# Designing a minibinder for a P-II family nitrogen regulator

Target, from a Bacillota bacterium: MYLLVAVINHKEQLNPVLEKFLGIGIKGATILDSTGMGRTILDCEAPLVGGLRKLLLGQCRSHNATIFSVVESKEKVEEAIQAIESVTGDLNKTGIGIAFAVPLEFVKGFAG

Starting binder: DNEKARRKFEKLMILVKEFAEALDLIVDLEELYEKAKKAGDEELAKEAKKELEKVLSISEAIKQRIKEVLNQ

Co-folded model of the target and the binder:
Amino acid sequence: MYLLVAVINHKEQLNPVLEKFLGIGIKGATILDSTGMGRTILDCEAPLVGGLRKLLLGQCRSHNATIFSVVESKEKVEEAIQAIESVTGDLNKTGIGIAFAVPLEFVKGFAG
Amino acid sequence: DNEKARRKFEKLMILVKEFAEALDLIVDLEELYEKAKKAGDEELAKEAKKELEKVLSISEAIKQRIKEVLNQ
């Protein structure tokens, strides 16, 4: 059992990713955007080099989506990452996103 | 053992949050760059591109740090 974590930089890509997840048998996912992750005006005030901070204050918007899903196997993780990349392109490219998984030692509530 | 696993997860969640923030800034800077180019404001376009390159480098450093934490 693995916890899959993915961040994609265009939340418009989210629905296509979730459709592909269903196609490979991934039925459960929790979705957060920057609003759901506690992003606030104060977080948008984080240090920024130079005078560009004032120009960007009106554009403190959430563009990304963060996906959490529990998947049953390493093989399913690989399928899920391939599904994500079929929508986003190569995650190894700068500025696209990231996906990783961590093994879970104990899981209850997973129906498969 | 459980304490080590908890600390690892906490590090990963902080890094994911920082990465997501960097990605949002990348999108905003790309948009600013394109608007500045269309307006013919070459000084603003140059400054936006310079900051974009810095944030892209930061985002890659965060990815690398996530990989390091995963291997702990």
């Amino acid at each position: 059992m693995y916890l899959l974590v993915a961040v994609i930089n265009h939340k418009e890509q989210l629905n296509p990713v979730l459709e592909k997840f269903l196609g490979i048998g991934i039925k459960g996912a929790t979705i957060l955007d920057s609003t759901g992750m506690g992003r606030t005006i104060l977080d948008c005030e984080a240090p920024l080099v130079g005078g560009l901070r004032k120009l960007l204050l009106g554009q403190c918007r959430s563009h990304n989506a963060t996906i959490f899903s529990v998947v049953e196997s390493k093989e399913k993780v690989e399928e899920a990452i391939q599904a994500i990349e079929s929508v986003t392109g190569d995650l190894n490219k700068t500025g696209i996103g990231i996906a990783f998984a961590v093994p879970l030692e104990f899981v209850k509530g997973f129906a498969g | 053992d459980n304490e080590k696993a908890r600390r690892k997860f906490e590090k990963l969640m902080i890094l994911v949050k920082e990465f997501a923030e960097a990605l949002d800034l990348i999108v905003d800077l790309e948009e600013l760059y394109e608007k500045a180019k269309k307006a013919g404001d070459e000084e603003l376009a140059k400054e936006a591109k310079k900051e974009l390159e810095k944030v892209l480098s930061i985002s890659e450093a965060i990815k690398q740090r996530i990989k390091e934490v995963l291997n702990q």

All structures and binding outcomes here are computed predictions, not measurements.

## Design 1

Problem: Would A20S/L56K leave the binder holding the target any differently from the starting sequence?

Solution: Yes, more strongly, by prediction. Binder S20 keeps alanine's backbone hydrogen bond to target N64 and adds another, the likeliest source of the gain. Binder K56 rests against target T94 as leucine did, while binder D24 loses its salt bridge to target R39. This design becomes the parent sequence.

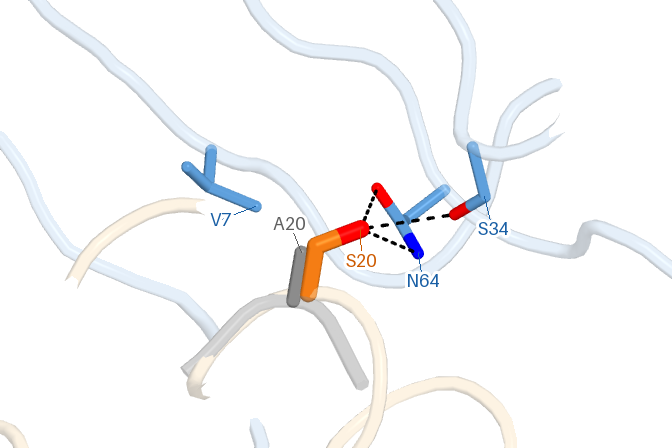
A20S near target V7, S34 and N64, with the old side chain gray, the new one orange and target residues blue. In every panel, a dashed line is a polar contact in that particular model; the description keeps to bonds found in a majority of the models.

## Design 2

Problem: Would A5R/E21D/Y33E/I58K tighten or loosen the grip on the target?

Solution: Tighten it, the model predicts. Binder R5 forms a new salt bridge with target E105. The shorter binder D21, though still near the like-charged target D43, pairs with target R39, as binder D24 does once again. Binder E33 and K58 make no lasting contact, so charge pairing probably explains the gain. All four changes enter the parent sequence.

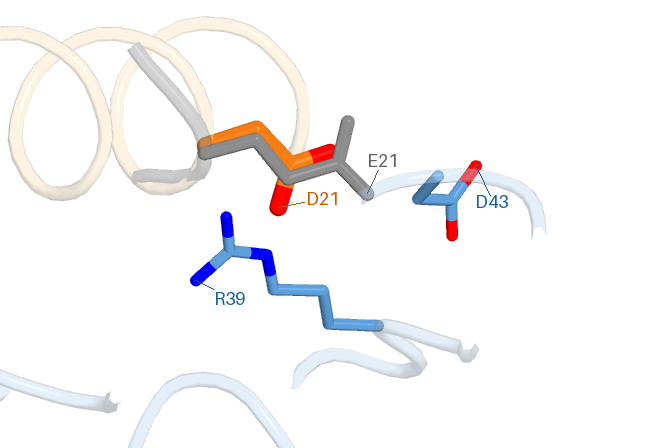
E21D near target R39 and D43.

## Design 3

Problem: Does R5Q/F19N/L29Y/K63S improve predicted binding?

Solution: No, it makes binding far worse, and no reliable complex emerges. In the parent sequence, binder F19 covers target V7, G97 and I98, K63 hydrogen-bonds to the backbone of target L91 and K93, and R5 pairs with target E105. Smaller polar replacements probably cannot do these jobs, though no single change can be blamed.

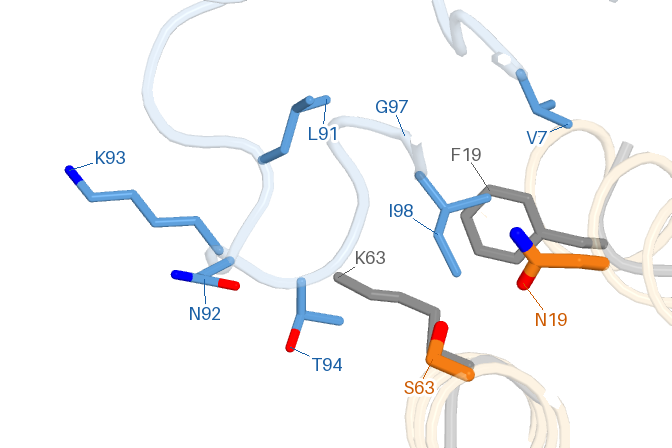
K63S/F19N near target V7, L91, K93, G97 and I98.

## Design 4

Problem: Briefly: L25Y/E51Y and predicted binding?

Solution: The pair impairs it. Binder Y25 leaves target P47 and L48 for R39, L42 and L56, while binder Y51 adds target C44 and L48. The bulky rings seem to rearrange this region, costing the salt bridges from binder K17 and D21 to target D43 and R39.

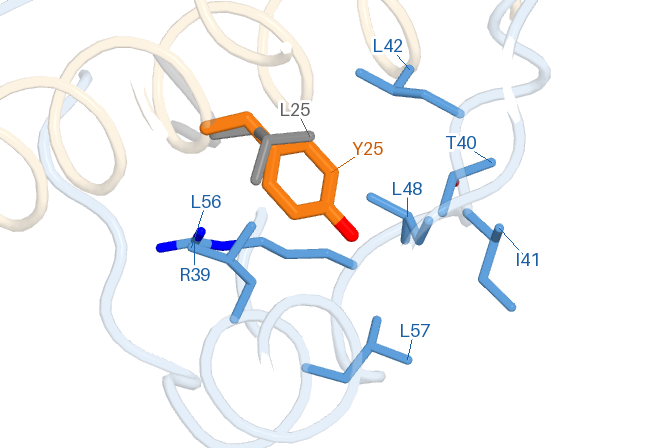
L25Y near target R39, L42, L48 and L56.

## Design 5

Problem: Would E3V/S20D help or hurt the interaction?

Solution: Hurt, in the model. Binder position 3 stays off the interface. Binder D20 gains bonds to target S34 and R39, but binder D24 loses a hydrogen bond to the target N64 backbone. A third carboxylate beside binder D21 and D24 may crowd the site with charge.

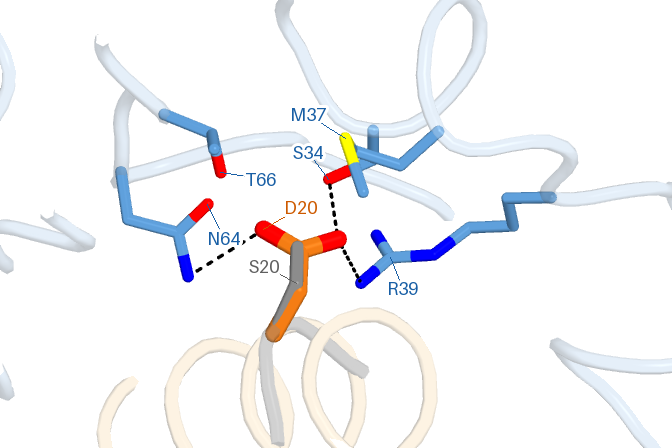
S20D near target S34, R39 and N64.

## Design 6

Problem: Would K17P/L23Y bind any differently from the parent sequence?

Solution: Yes, far more weakly by prediction, with no dependable placement. Proline removes binder K17's salt bridge to target D43 and probably distorts the first helix. Tyrosine may also be too large where binder L23 meets target N9 and G95.

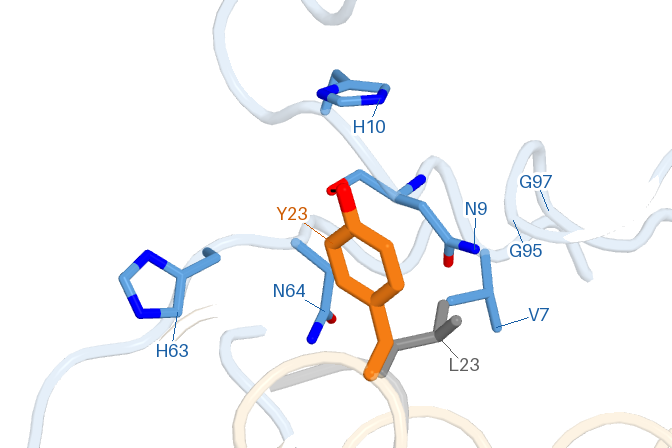
L23Y near target N9 and G95.

## Design 7

Problem: Would K17Y/E47I tighten or loosen the grip?

Solution: Loosen it, the model suggests. Binder position 17 gives up target G38 and D43, and binder position 47 gives up target L52. Neither replacement finds a stable partner, which plausibly explains the decline.

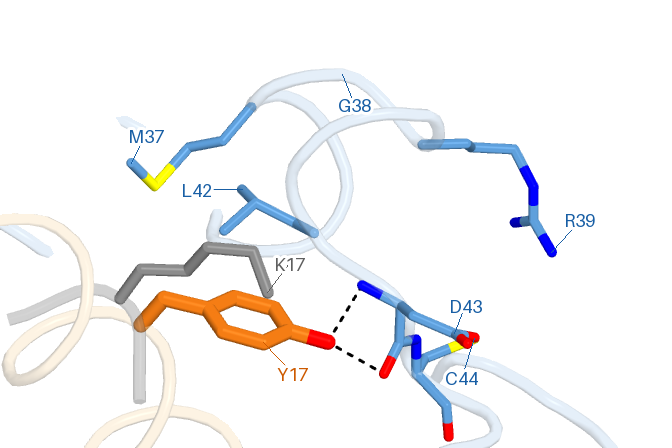
K17Y near target G38 and D43.

## Design 8

Problem: Does K17L/L29H improve predicted binding?

Solution: No, it makes binding worse. Uncharged binder L17 cannot pair with target D43 and only grazes target S34 and G36. Binder H29, like the leucine before it, makes little contact. The lost charge pair is again a suspect.

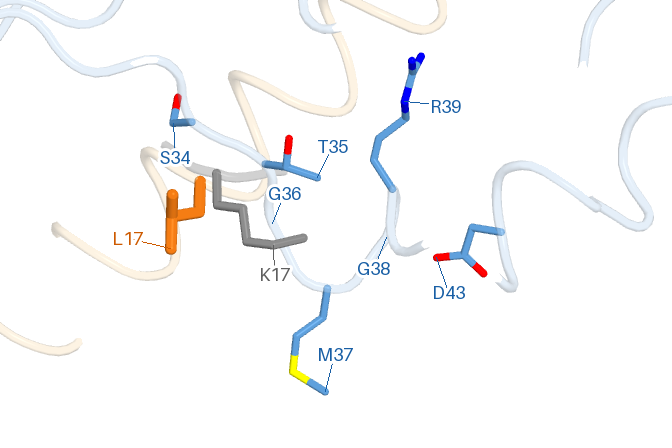
K17L near target S34, G36 and D43.

## Design 9

Problem: Briefly: K56H/K63Q and predicted binding?

Solution: The pair impairs it. Binder H56 still meets target T94. Binder Q63 stays against target I98 but trades hydrogen bonds to the L91 and K93 backbone for one to G97. Lysine's long, charged side chain probably suits that loop's carbonyls better.

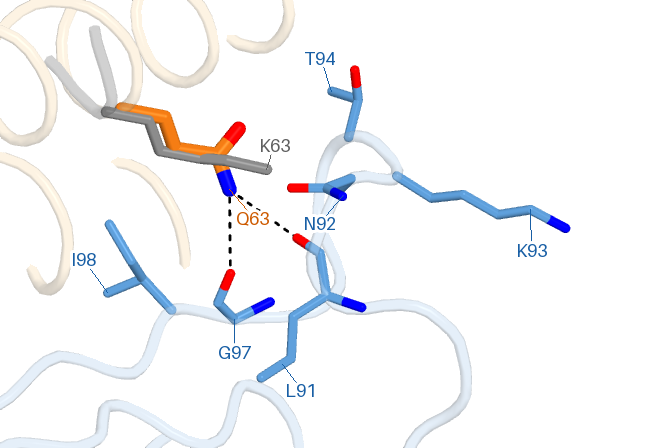
K63Q near target L91, K93, G97 and I98.

## Design 10

Problem: Would V27I/K35H help or hurt the interaction?

Solution: Help, by prediction. One carbon larger, binder I27 keeps target H63 and also reaches target N9 and H10, while binder position 35 stays uninvolved. The fuller fit apparently outweighs a lost salt bridge between binder D28 and target R61. Both changes join the parent sequence.

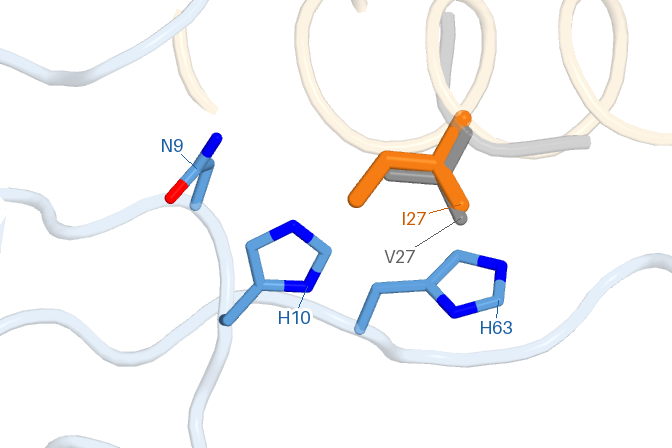
V27I near target N9, H10 and H63.

## Design 11

Problem: Would L29D/L32D bind any differently from the parent sequence?

Solution: Yes, far more weakly in the model. Binder L29 and L32 together cover target L55 and L56, and both aspartates lose contact. Charged groups are likely poor partners for this oily patch.

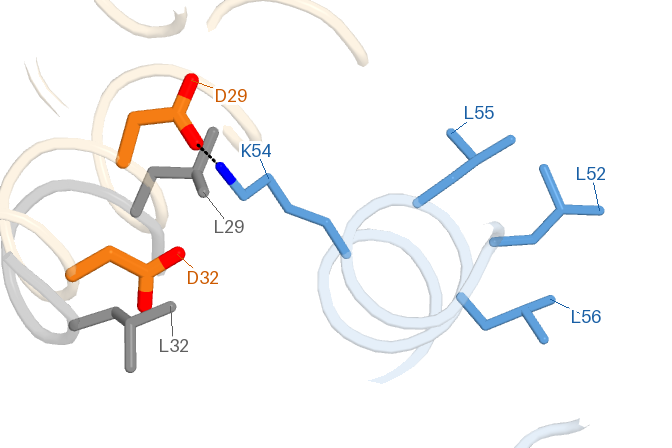
L32D/L29D near target L55 and L56.

## Design 12

Problem: Would I27V/D28Q tighten or loosen the grip?

Solution: Loosen it greatly, the model predicts. Binder V27 withdraws from target N9 and H10, and binder Q28 loses aspartate's hydrogen bond to target H63. The drop exceeds the earlier gain with isoleucine, suggesting that D28Q contributes.

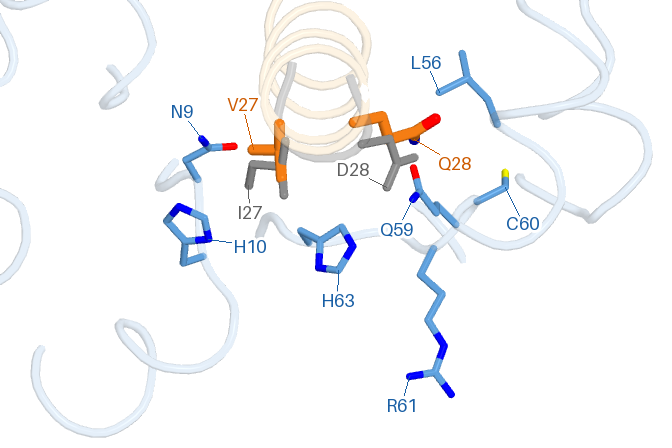
D28Q/I27V near target N9, H10, R61 and H63.

## Design 13

Problem: Does L23Y/I26L/E51Q/K63F improve predicted binding?

Solution: No, it makes binding far worse, leaving no trustworthy complex. Binder F63 cannot supply lysine's hydrogen bonds, and binder Y23 may crowd target N9 and G95. The effects of the milder changes, at binder 26 near target G95 and binder 51 against target L48 and L52, cannot be separated.

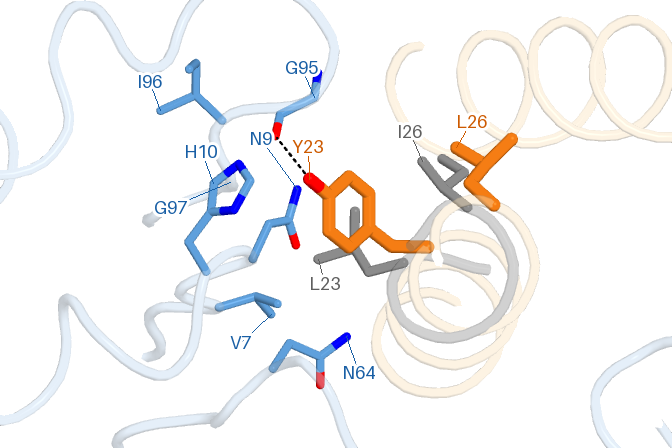
L23Y/I26L near target N9 and G95.

## Design 14

Problem: Briefly: K17S/L23Q/E31D/K63N and predicted binding?

Solution: The set severely impairs it, and the binder's position becomes uncertain. Both lysines give way to short neutral residues, and binder 23 turns polar beside target G95. Shortening binder E31 may also strain its salt bridge to target R61.

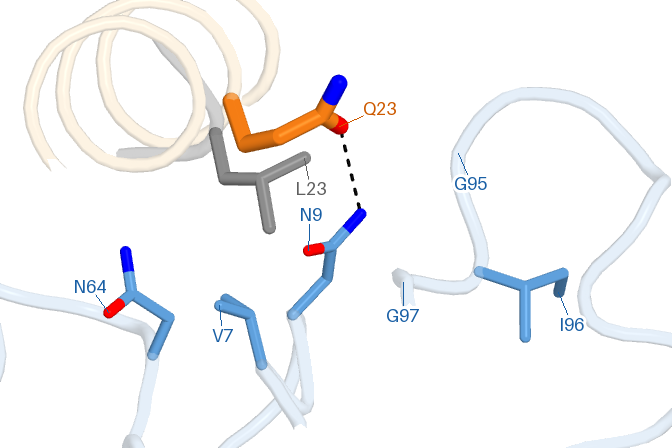
L23Q near target N9 and G95.

## Design 15

Problem: Would K17H/F19S/I27Y/K63F help or hurt the interaction?

Solution: Hurt greatly, by prediction, with no convincing placement. The binder loses both lysines and the ring covering target V7 and I98, and gains bulk beside target H63. Any of these could contribute.

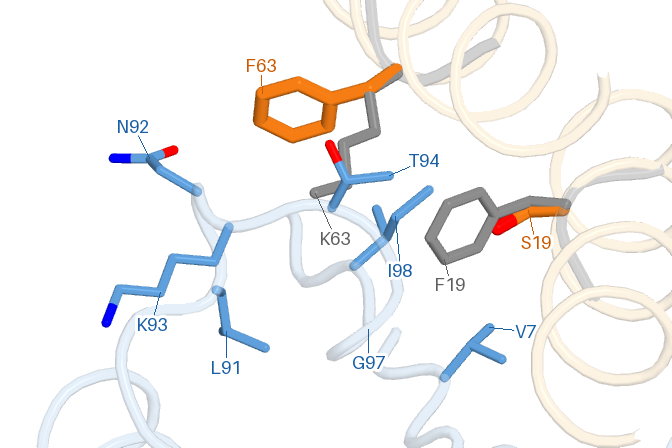
K63F/F19S near target V7, L91, K93 and I98.

## Design 16

Problem: Would N2A/V16H/E51M/L70A bind any differently from the parent sequence?

Solution: Yes, far more weakly in the model. Binder H16 brings a polar ring against target V5, T66 and F100, while binder A70 no longer reaches F100. Binder M51 loses target L52, and position 2 had little contact to lose. Disturbing the hydrophobic cover around target F100 is a plausible cause.

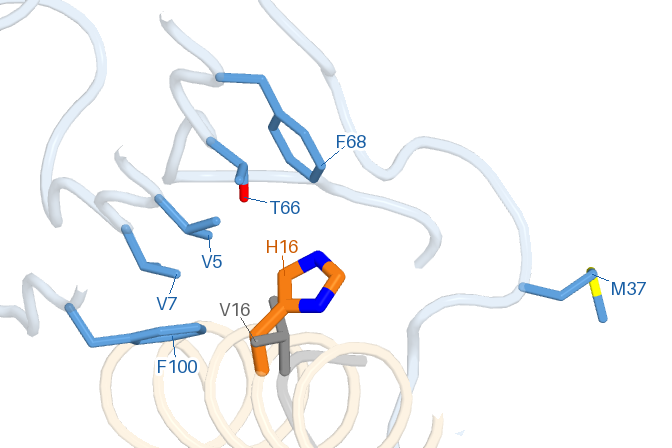
V16H near target V5, M37, T66 and F100.

## Design 17

Problem: Would E47M/I66M tighten or loosen the grip?

Solution: Loosen it, by prediction. Binder M47 meets target L52 as glutamate did. Binder M66 keeps target I98 but loses F100, so branched isoleucine may fit better.

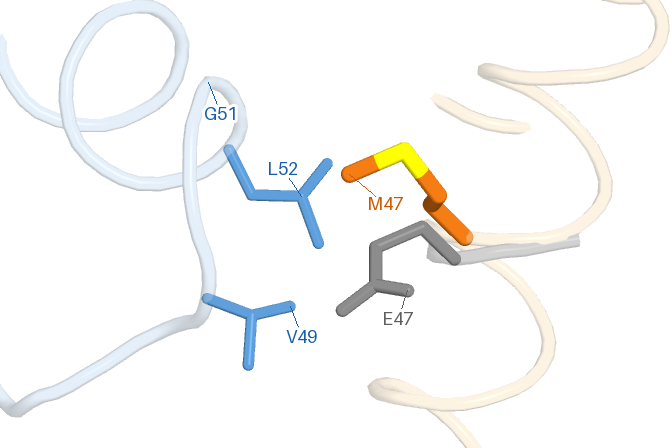
E47M near target L52.

## Design 18

Problem: Does L29Y/A48V improve predicted binding?

Solution: No, it makes binding worse. Binder Y29 keeps target L56 and adds L48, and binder V48 settles against target L52. These added contacts do not explain the decline.

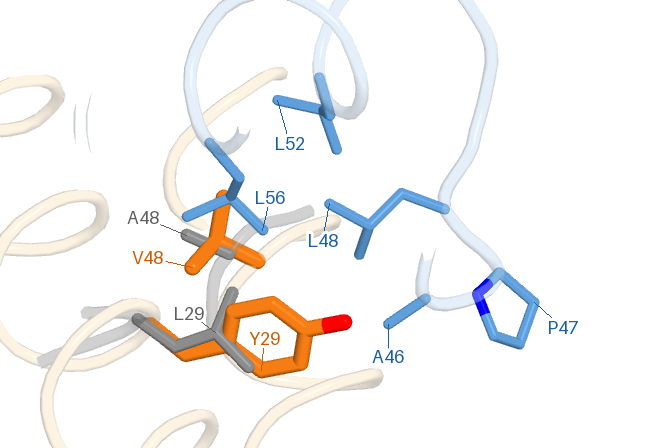
L29Y/A48V near target L48, L52 and L56.

## What this target wants

Design 10 is the best overall, predicted to bind far better than the start. It carries A5R/A20S/E21D/V27I/Y33E/K35H/L56K/I58K.

Final binder: DNEKRRRKFEKLMILVKEFSDALDLIIDLEELEEHAKKAGDEELAKEAKKELEKVKSKSEAIKQRIKEVLNQ

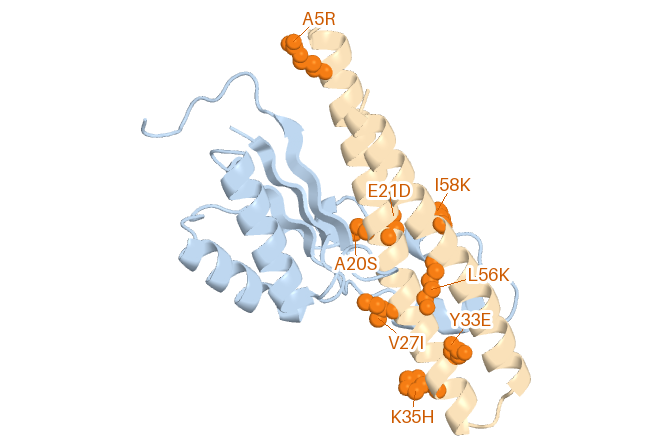
The final complex, with the target pale blue, the binder pale orange and changed side chains as orange spheres.

Because changes came in groups, individual preferences are inferences. The predictions favor hydrophobic cover in two regions. Binder L12, V16, F19, I66 and L70 cover the target strands around V7, I98 and F100, and binder L25, L29 and L32 meet target L48, L55 and L56. Between these regions, binder L23 and I27 fit against target N9.

They also favor well-placed polar groups: binder R5 for target E105, K17 for D43, D21 and D24 for R39, and E31 for R61. Neutral binder S20 suits target N64, binder D28 suits target H63, and binder K63 suits the backbone of target L91 and K93.

The predictions argue against replacing binder K17 or K63, putting polar residues on the hydrophobic patches, adding an acid at binder 20, or placing tyrosine at binder 23, 25 or 29.